User: The target is a DNA-binding response regulator of the OmpR family, from the Rhizobium/Agrobacterium group.

Target sequence: MRYQRSRVLKLPLAPTIVAIAKDSALLRSLAFALEAHGYLVKPFRSWKSAKDSTRGAFCVVLDDNLPAADKVAWLADREPGVGTVLLSEDDLELAGRDPGVIVLNKPLAGPDVVTALAILKARAT

Starting nanobody, numbered sequentially along the chain: EVQLVESGGGLVQAGGSLRLSCVASGITGGLNFVAWYRQPPGNERDWVATIYGGRLFYADSVKGRFTVSRDNAKNTLYLQMNSLEPEDTATYYCWDKDRNIWGQGTLVTVSS

Predicted complex (target, then binder):
Amino acid sequence: MRYQRSRVLKLPLAPTIVAIAKDSALLRSLAFALEAHGYLVKPFRSWKSAKDSTRGAFCVVLDDNLPAADKVAWLADREPGVGTVLLSEDDLELAGRDPGVIVLNKPLAGPDVVTALAILKARAT
Amino acid sequence: EVQLVESGGGLVQAGGSLRLSCVASGITGGLNFVAWYRQPPGNERDWVATIYGGRLFYADSVKGRFTVSRDNAKNTLYLQMNSLEPEDTATYYCWDKDRNIWGQGTLVTVSS
Repeated sequence: MRYQRSRVLKLPLAPTIVAIAKDSALLRSLAFALEAHGYLVKPFRSWKSAKDSTRGAFCVVLDDNLPAADKVAWLADREPGVGTVLLSEDDLELAGRDPGVIVLNKPLAGPDVVTALAILKARAT
Repeated sequence: EVQLVESGGGLVQAGGSLRLSCVASGITGGLNFVAWYRQPPGNERDWVATIYGGRLFYADSVKGRFTVSRDNAKNTLYLQMNSLEPEDTATYYCWDKDRNIWGQGTLVTVSS
């Protein structure tokens, strides 16, 4: 199927969030909340499985409760220009040193992730 | 030309300690994202430890026994290895992610 290049009205595309966590209940909660706010959520249980899906994504939501090897791989291979909301039990590891990362402390208040995504969107402009 | 040179490997008894060094030469801007890997005989290269900025990461198999550190004034990455086990026998390599260069390796043999 050919890519269409005619002059048509631009259809709005839901921005894609790649969500990464070992905890399936957390992934389901993120998907429910973010899809209610107009995001398309692609859930994954590891960085390795998510890596190729981050190209073209609006943002990554990463649970810090991943193995250290996964987090190191994420730091090494993350897609340039794609921001990350990091969900952490303890917050100071990345804060203030990486402008592409916003750290949110658990337990999360209801709108926290949506607010962080809005901040990352504003920084991208 | 940028080079990484590891040293400090050798033969040590189980329970012993070694300190590996990785000296970076020909660099500007320091070491920011650097790591130790190891390759056991007949096996693939495995991740050991990483420094990214001021944060330290360890493989589960070495956590609590190994300590990675960096001396920016000397452009040197260190690996302090304590409570060594025969399974730690490997050639140890340092890696600079930002420059995508590897050292030549230093052999560590842990005897039982």

Model: Every structure and binding effect here comes from prediction, not measurement.

User: Up, down or flat: predicted binding after K97M in the nanobody?

Model: Down, by a lot. The binder's K97, in CDR3, rests against A76 on a target helix, and with methionine the complex has no reliable pose. Methionine keeps a long, flexible chain but lacks the charged amine, so lysine may offer more here than a nonpolar surface.

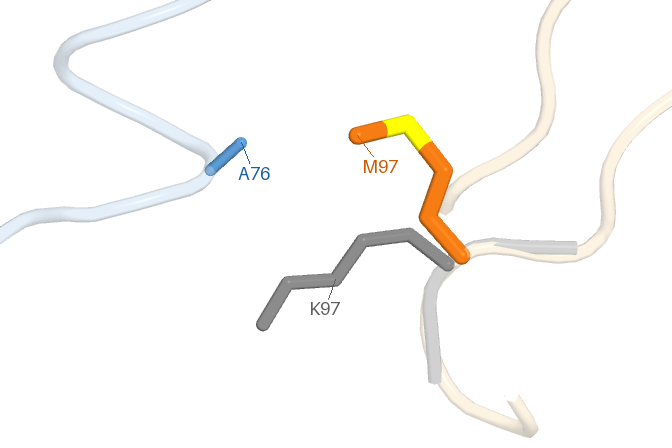
K97M overlaid on the parent's pose near target A76, with the old side chain gray, the new one orange and target residues blue. Each close-up shows one of several predicted models, with close polar atoms joined by dashes; the text follows the consensus of the predictions, so the two can differ.

User: Rank F33W against the parent, still the starting design: which is predicted to bind more strongly?

Model: The parent is. F33, in CDR1, lies against the target's helical L75 and A76, while the tryptophan candidate cannot be placed with confidence. Its larger double ring may be hard to accommodate beside the helix.

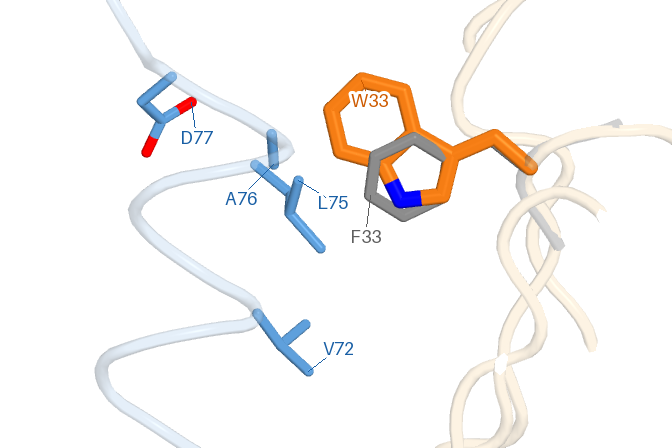
F33W overlaid on the parent's pose, with target V72, L75, A76 and D77.

User: Tell me whether the R55Y candidate gains or loses predicted affinity.

Model: It is predicted to lose a great deal. R55, in CDR2, has no consistent contact with the target in the parent, yet tyrosine leaves the binding pose uncertain. The contacts don't explain this loss.

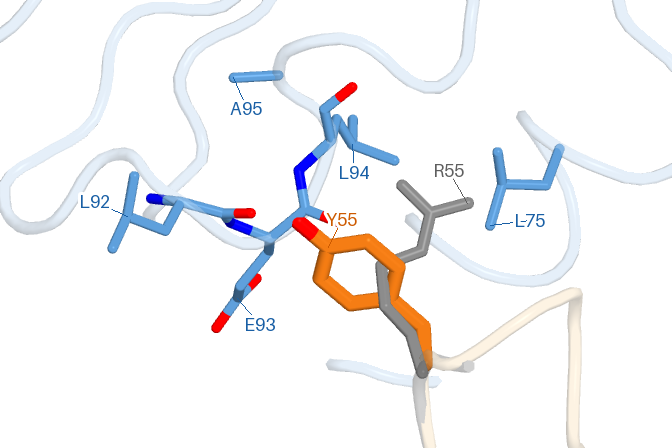
R55Y overlaid on the parent's pose, near target L75, L92, E93, L94 and A95.

User: Is modelled binding up, down or flat after F33Y?

Model: Down. Tyrosine adds only a hydroxyl to the ring that meets the target's L75 and A76, but no dependable pose emerges. A polar tip may be unwelcome on this nonpolar patch, or, as with tryptophan, the extra size may be the trouble.

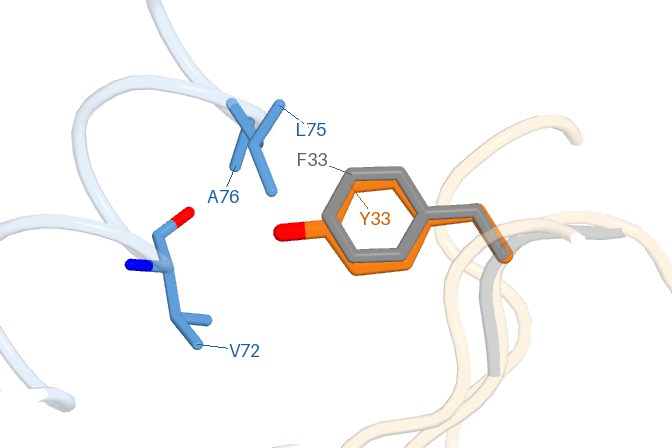
F33Y overlaid on the parent's pose, with target V72, L75 and A76.

User: Which should bind more strongly, T50S or the parent?

Model: The parent, by a wide predicted margin. T50, in CDR2, touches V72 on the target helix, and the serine candidate finds no convincing placement. Serine keeps the hydroxyl and drops the methyl, which suggests that this small nonpolar group matters against valine.

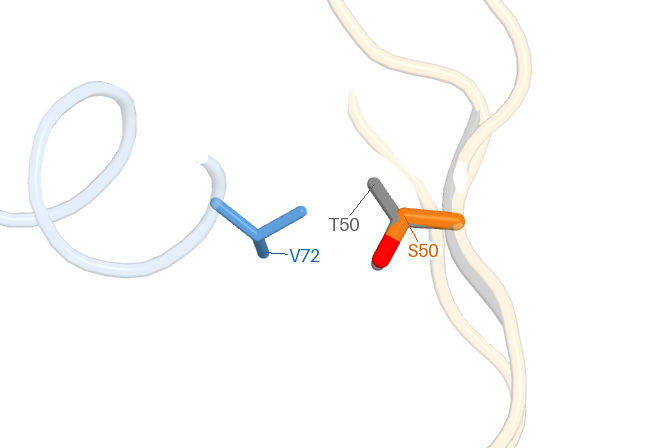
T50S overlaid on the parent's pose, beside target V72.

User: Does Y58P gain or lose affinity in the predictions?

Model: Neither; predicted affinity is about the same. Tyrosine at this CDR2 position only grazes the target's A68, and so does proline, so the ring probably contributes little. The binder's Y52 picks up a hydrogen bond to target R78, without a clear overall benefit. The swap is not kept.

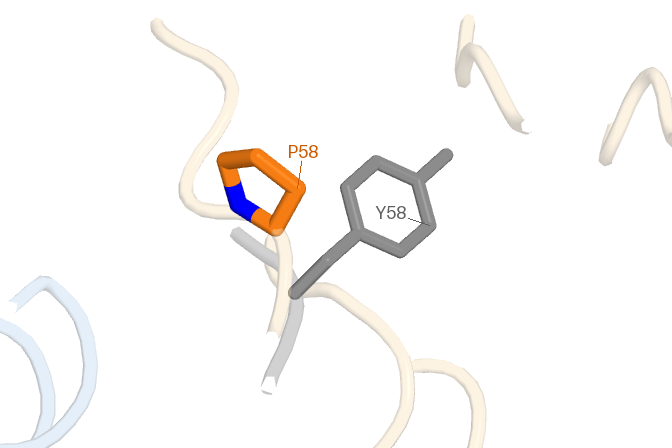
Y58P, with no target residue close enough to be drawn.

User: Up, down or flat for computed binding after F33M?

Model: Down. The ring's contacts with the target's L75 and A76 give way to an uncertain pose. Methionine is nonpolar and slimmer than phenylalanine, so excess bulk cannot explain every loss here. Its flexible chain may make a less well-defined surface against the helix.

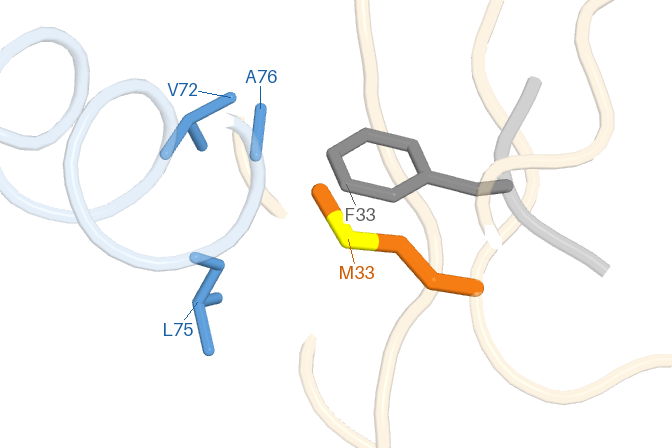
F33M, with target V72, L75 and A76.

User: How does G54D rank against the parent for predicted binding?

Model: The candidate appears stronger and becomes the new parent. Neither glycine nor aspartate at this CDR2 position holds a consistent contact with the target, so direct contacts don't account for the gain. Aspartate restricts the backbone more than glycine and might steady the loop, but that is conjecture.

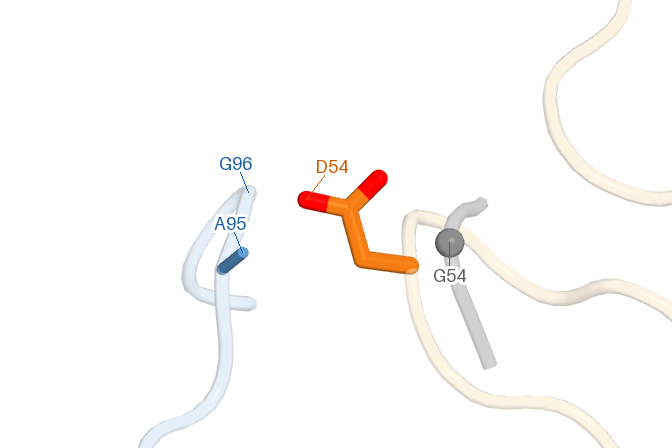
G54D, near target A95 and G96.

User: With G54D in place, does K97F gain or lose predicted affinity?

Model: It loses heavily in the prediction. The parent's lysine still sits against target A76, whereas phenylalanine yields no trustworthy pose. A flexible nonpolar chain and a rigid ring have now both fared badly here, pointing to a role for the amine that both remove.

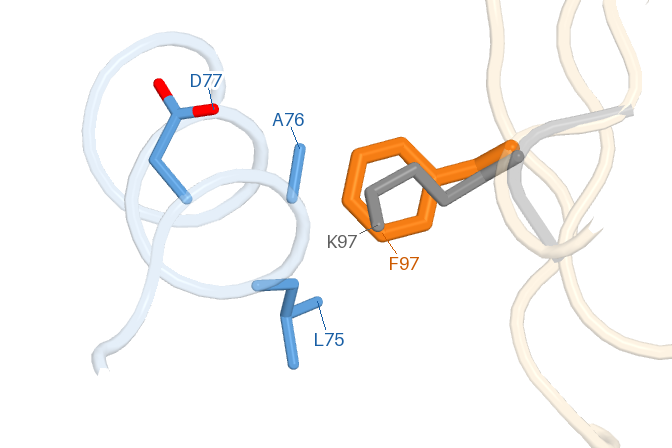
K97F overlaid on the parent's pose, with target L75, A76 and D77.

User: And F33M on this parent: is predicted binding up, down or flat?

Model: Sharply down. F33 again covers the target's L75 and A76, and methionine again leaves the complex unresolved. Whatever G54D contributes, it does not make up for this swap.

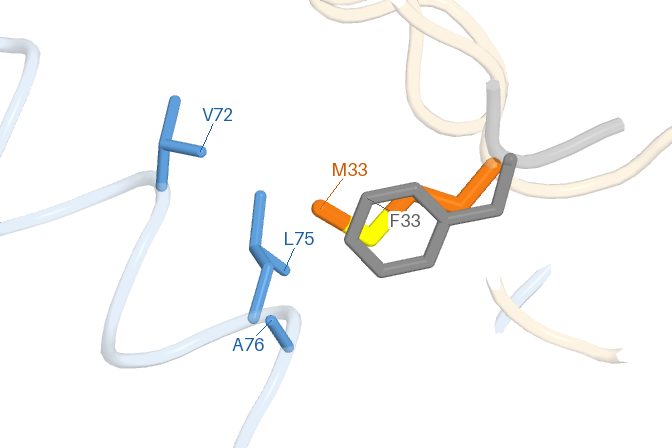
F33M in the G54D background, with target V72, L75 and A76.

User: Between Y52S and the parent, which is expected to bind more strongly?

Model: The parent is expected to bind far more strongly. Its Y52, in CDR2, lies against L75 on the target helix and hydrogen bonds to R78 and D98 in the target's loops. With serine, the pose is no longer reliable. Serine has a hydroxyl too, but is probably too short to reach those partners or cover the leucine.

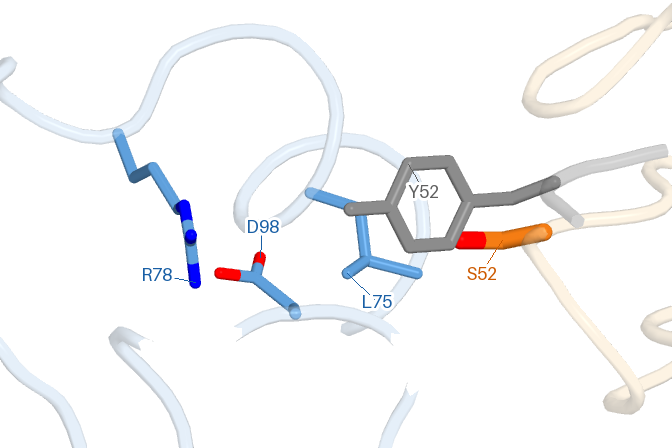
Y52S, with target L75, R78 and D98.

User: Tell me whether modelled affinity rises or falls with F57L.

Model: It falls steeply in the model. F57, in CDR2, spreads across K71, V72 and L75 on the target helix, and the leucine candidate has no well-defined binding position. Leucine is still hydrophobic, so the likely shortfall is the broad, flat face that lets phenylalanine span neighboring helical turns.

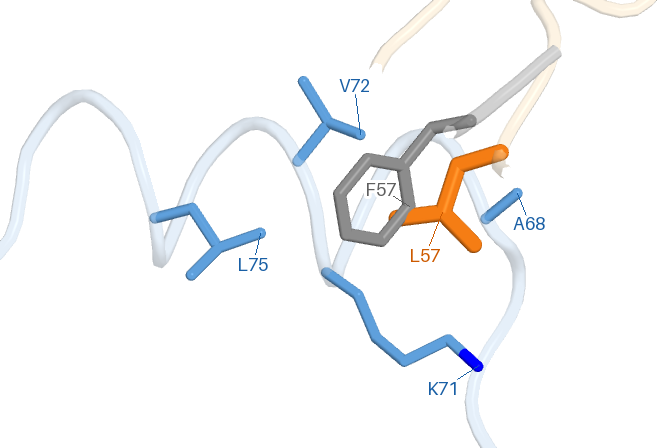
F57L, with target A68, K71, V72 and L75.

User: Predicted binding after G53F: up, down or flat?

Model: Up, by a lot, and this candidate becomes the parent. G53, in CDR2, has no lasting contact with the target, while phenylalanine nestles against L94, R97 and D98 in a target loop. A ring can lie against both leucine and the carbon portions of charged side chains, and this added surface plausibly drives the gain.

The rest of the interface adjusts. The binder's W95, in CDR3, now meets target A76, while F33 loses touch with A76 and T50 with target V72.

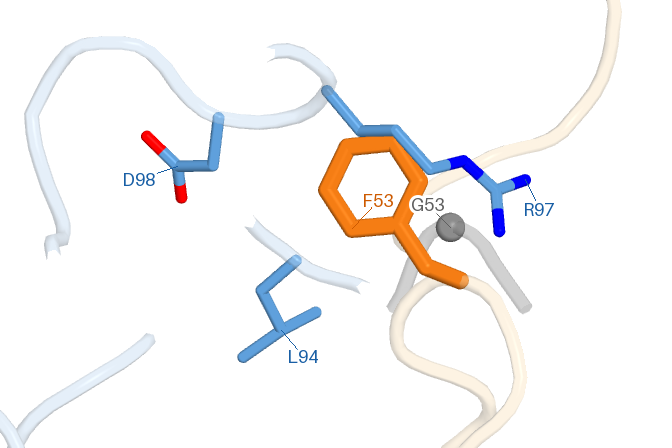
G53F, with target L94, R97 and D98.

User: Rank F33L against the G53F/G54D parent: which has the stronger predicted binding?

Model: The candidate appears stronger, so F33L is carried forward. Leucine keeps the contact with target L75 that phenylalanine makes in this parent. Elsewhere, the binder's T50 regains target V72, and its K97 forms a hydrogen bond to the backbone of target A76.

Leucine is more compact than the aromatics and less flexible than methionine, and may let the binder settle better against the helix. It is tried only with G53F present, though, so the benefit could depend on that background. The new hydrogen bond also offers a possible reason for the earlier losses at K97, since neither replacement side chain can donate one.

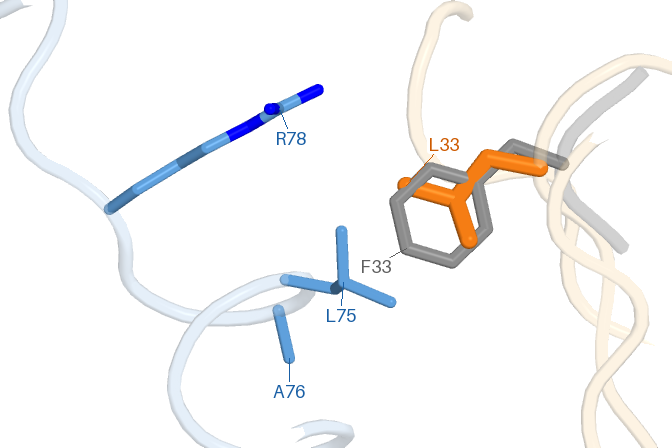
F33L, with target L75, A76 and R78.

User: Is Y52V a gain or a loss in predicted affinity?

Model: A large predicted loss. In the current parent, Y52 fits against the target's L75, L94 and D98 and hydrogen bonds to D98. The valine candidate cannot be positioned reliably. Short and without a polar group, valine seems unable to bridge the helix and the loop.

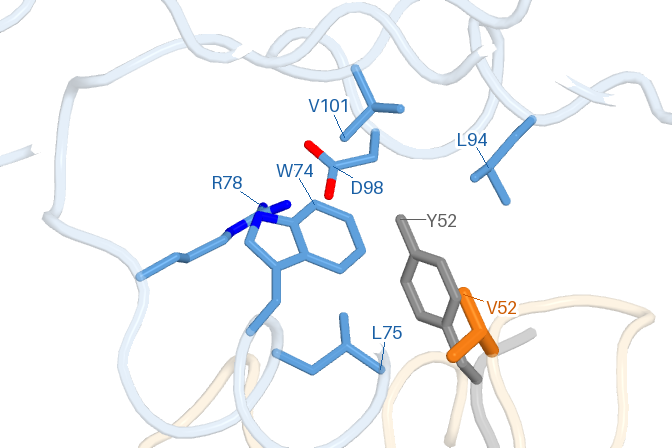
Y52V, with target W74, L75, R78, L94, D98 and V101.

User: Does computed binding go up, go down or stay flat after Y52I?

Model: It goes far down. Tyrosine's contacts with the target's L75, L94 and D98 again give way to an unsettled pose. Isoleucine offers more nonpolar surface than valine, but still has neither a flat ring nor a hydrogen bond donor for D98. Hydrophobicity alone appears insufficient.

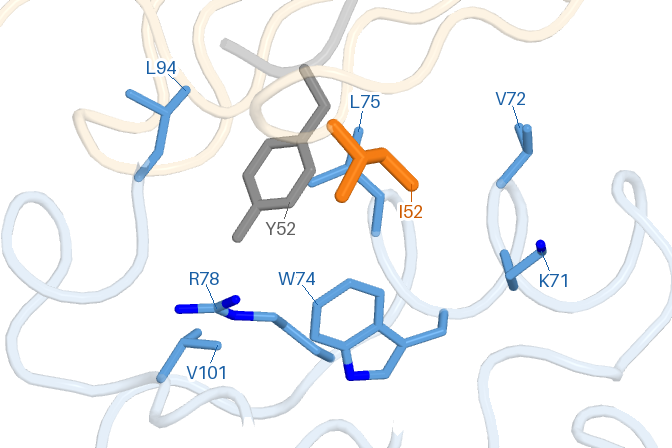
Y52I, with target residues including W74, L75, R78 and L94.

User: Y52H or the parent: which do the predictions rank as the stronger binder?

Model: The parent is predicted to bind more strongly, though the gap is smaller than for the other swaps at this position. Histidine keeps the contacts with target L75 and L94 and the hydrogen bond to D98, but no longer lies snugly against D98. This suggests that a ring with a donor does much of the job, and that tyrosine's larger one fills the site better.

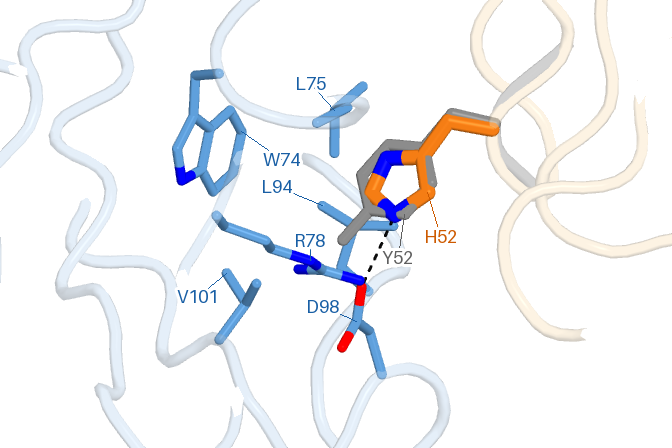
Y52H, with target residues including L75, R78, L94 and D98.

User: Which design comes out best overall?

Model: F33L/G53F/G54D, which has a confidently modelled interface and is predicted to bind far better than the starting nanobody.

Its sequence: EVQLVESGGGLVQAGGSLRLSCVASGITGGLNLVAWYRQPPGNERDWVATIYFDRLFYADSVKGRFTVSRDNAKNTLYLQMNSLEPEDTATYYCWDKDRNIWGQGTLVTVSS

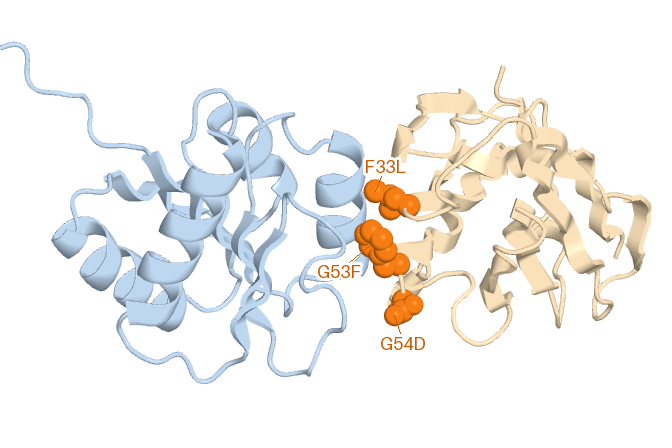
The whole final complex, with the target pale blue, the binder pale orange and the side chains that differ from the start as orange spheres.

User: What does this target want from a binder?

Model: The predictions favor nonpolar cover for the target's helical face from A68 to A76. In the final model, the binder's framework W47, never varied, covers A68, A69 and V72, and F57 meets A68, K71 and V72. T50 touches V72, L33 touches L75 and W95 touches A76. Shape seems to matter, with a ring preferred at binder position 57, threonine's methyl at 50 and, alongside F53, compact leucine at 33. K97 adds a donor for the target's A76 backbone.

They also favor aromatic side chains reaching into the neighboring target loop. The binder's Y52 links L75 to L94 and hydrogen bonds to D98, while F53, the largest predicted gain, lies against L94, R97 and D98.

Charged residues complete the modelled interface. The binder's D54 forms a salt bridge with target R97. Its R55 forms one with target D64 and touches L92, although it also sits near the like-charged K71. Neither has a consistent contact when its position is tested, so these pairings are only possible explanations for those results.

The predictions argue against nonpolar replacements for the binder's K97, short or aliphatic side chains at 52, and tryptophan, tyrosine or methionine at 33, at least without F53. They also disfavor T50S, F57L and R55Y, and mark histidine at 52 as only a partial substitute for tyrosine.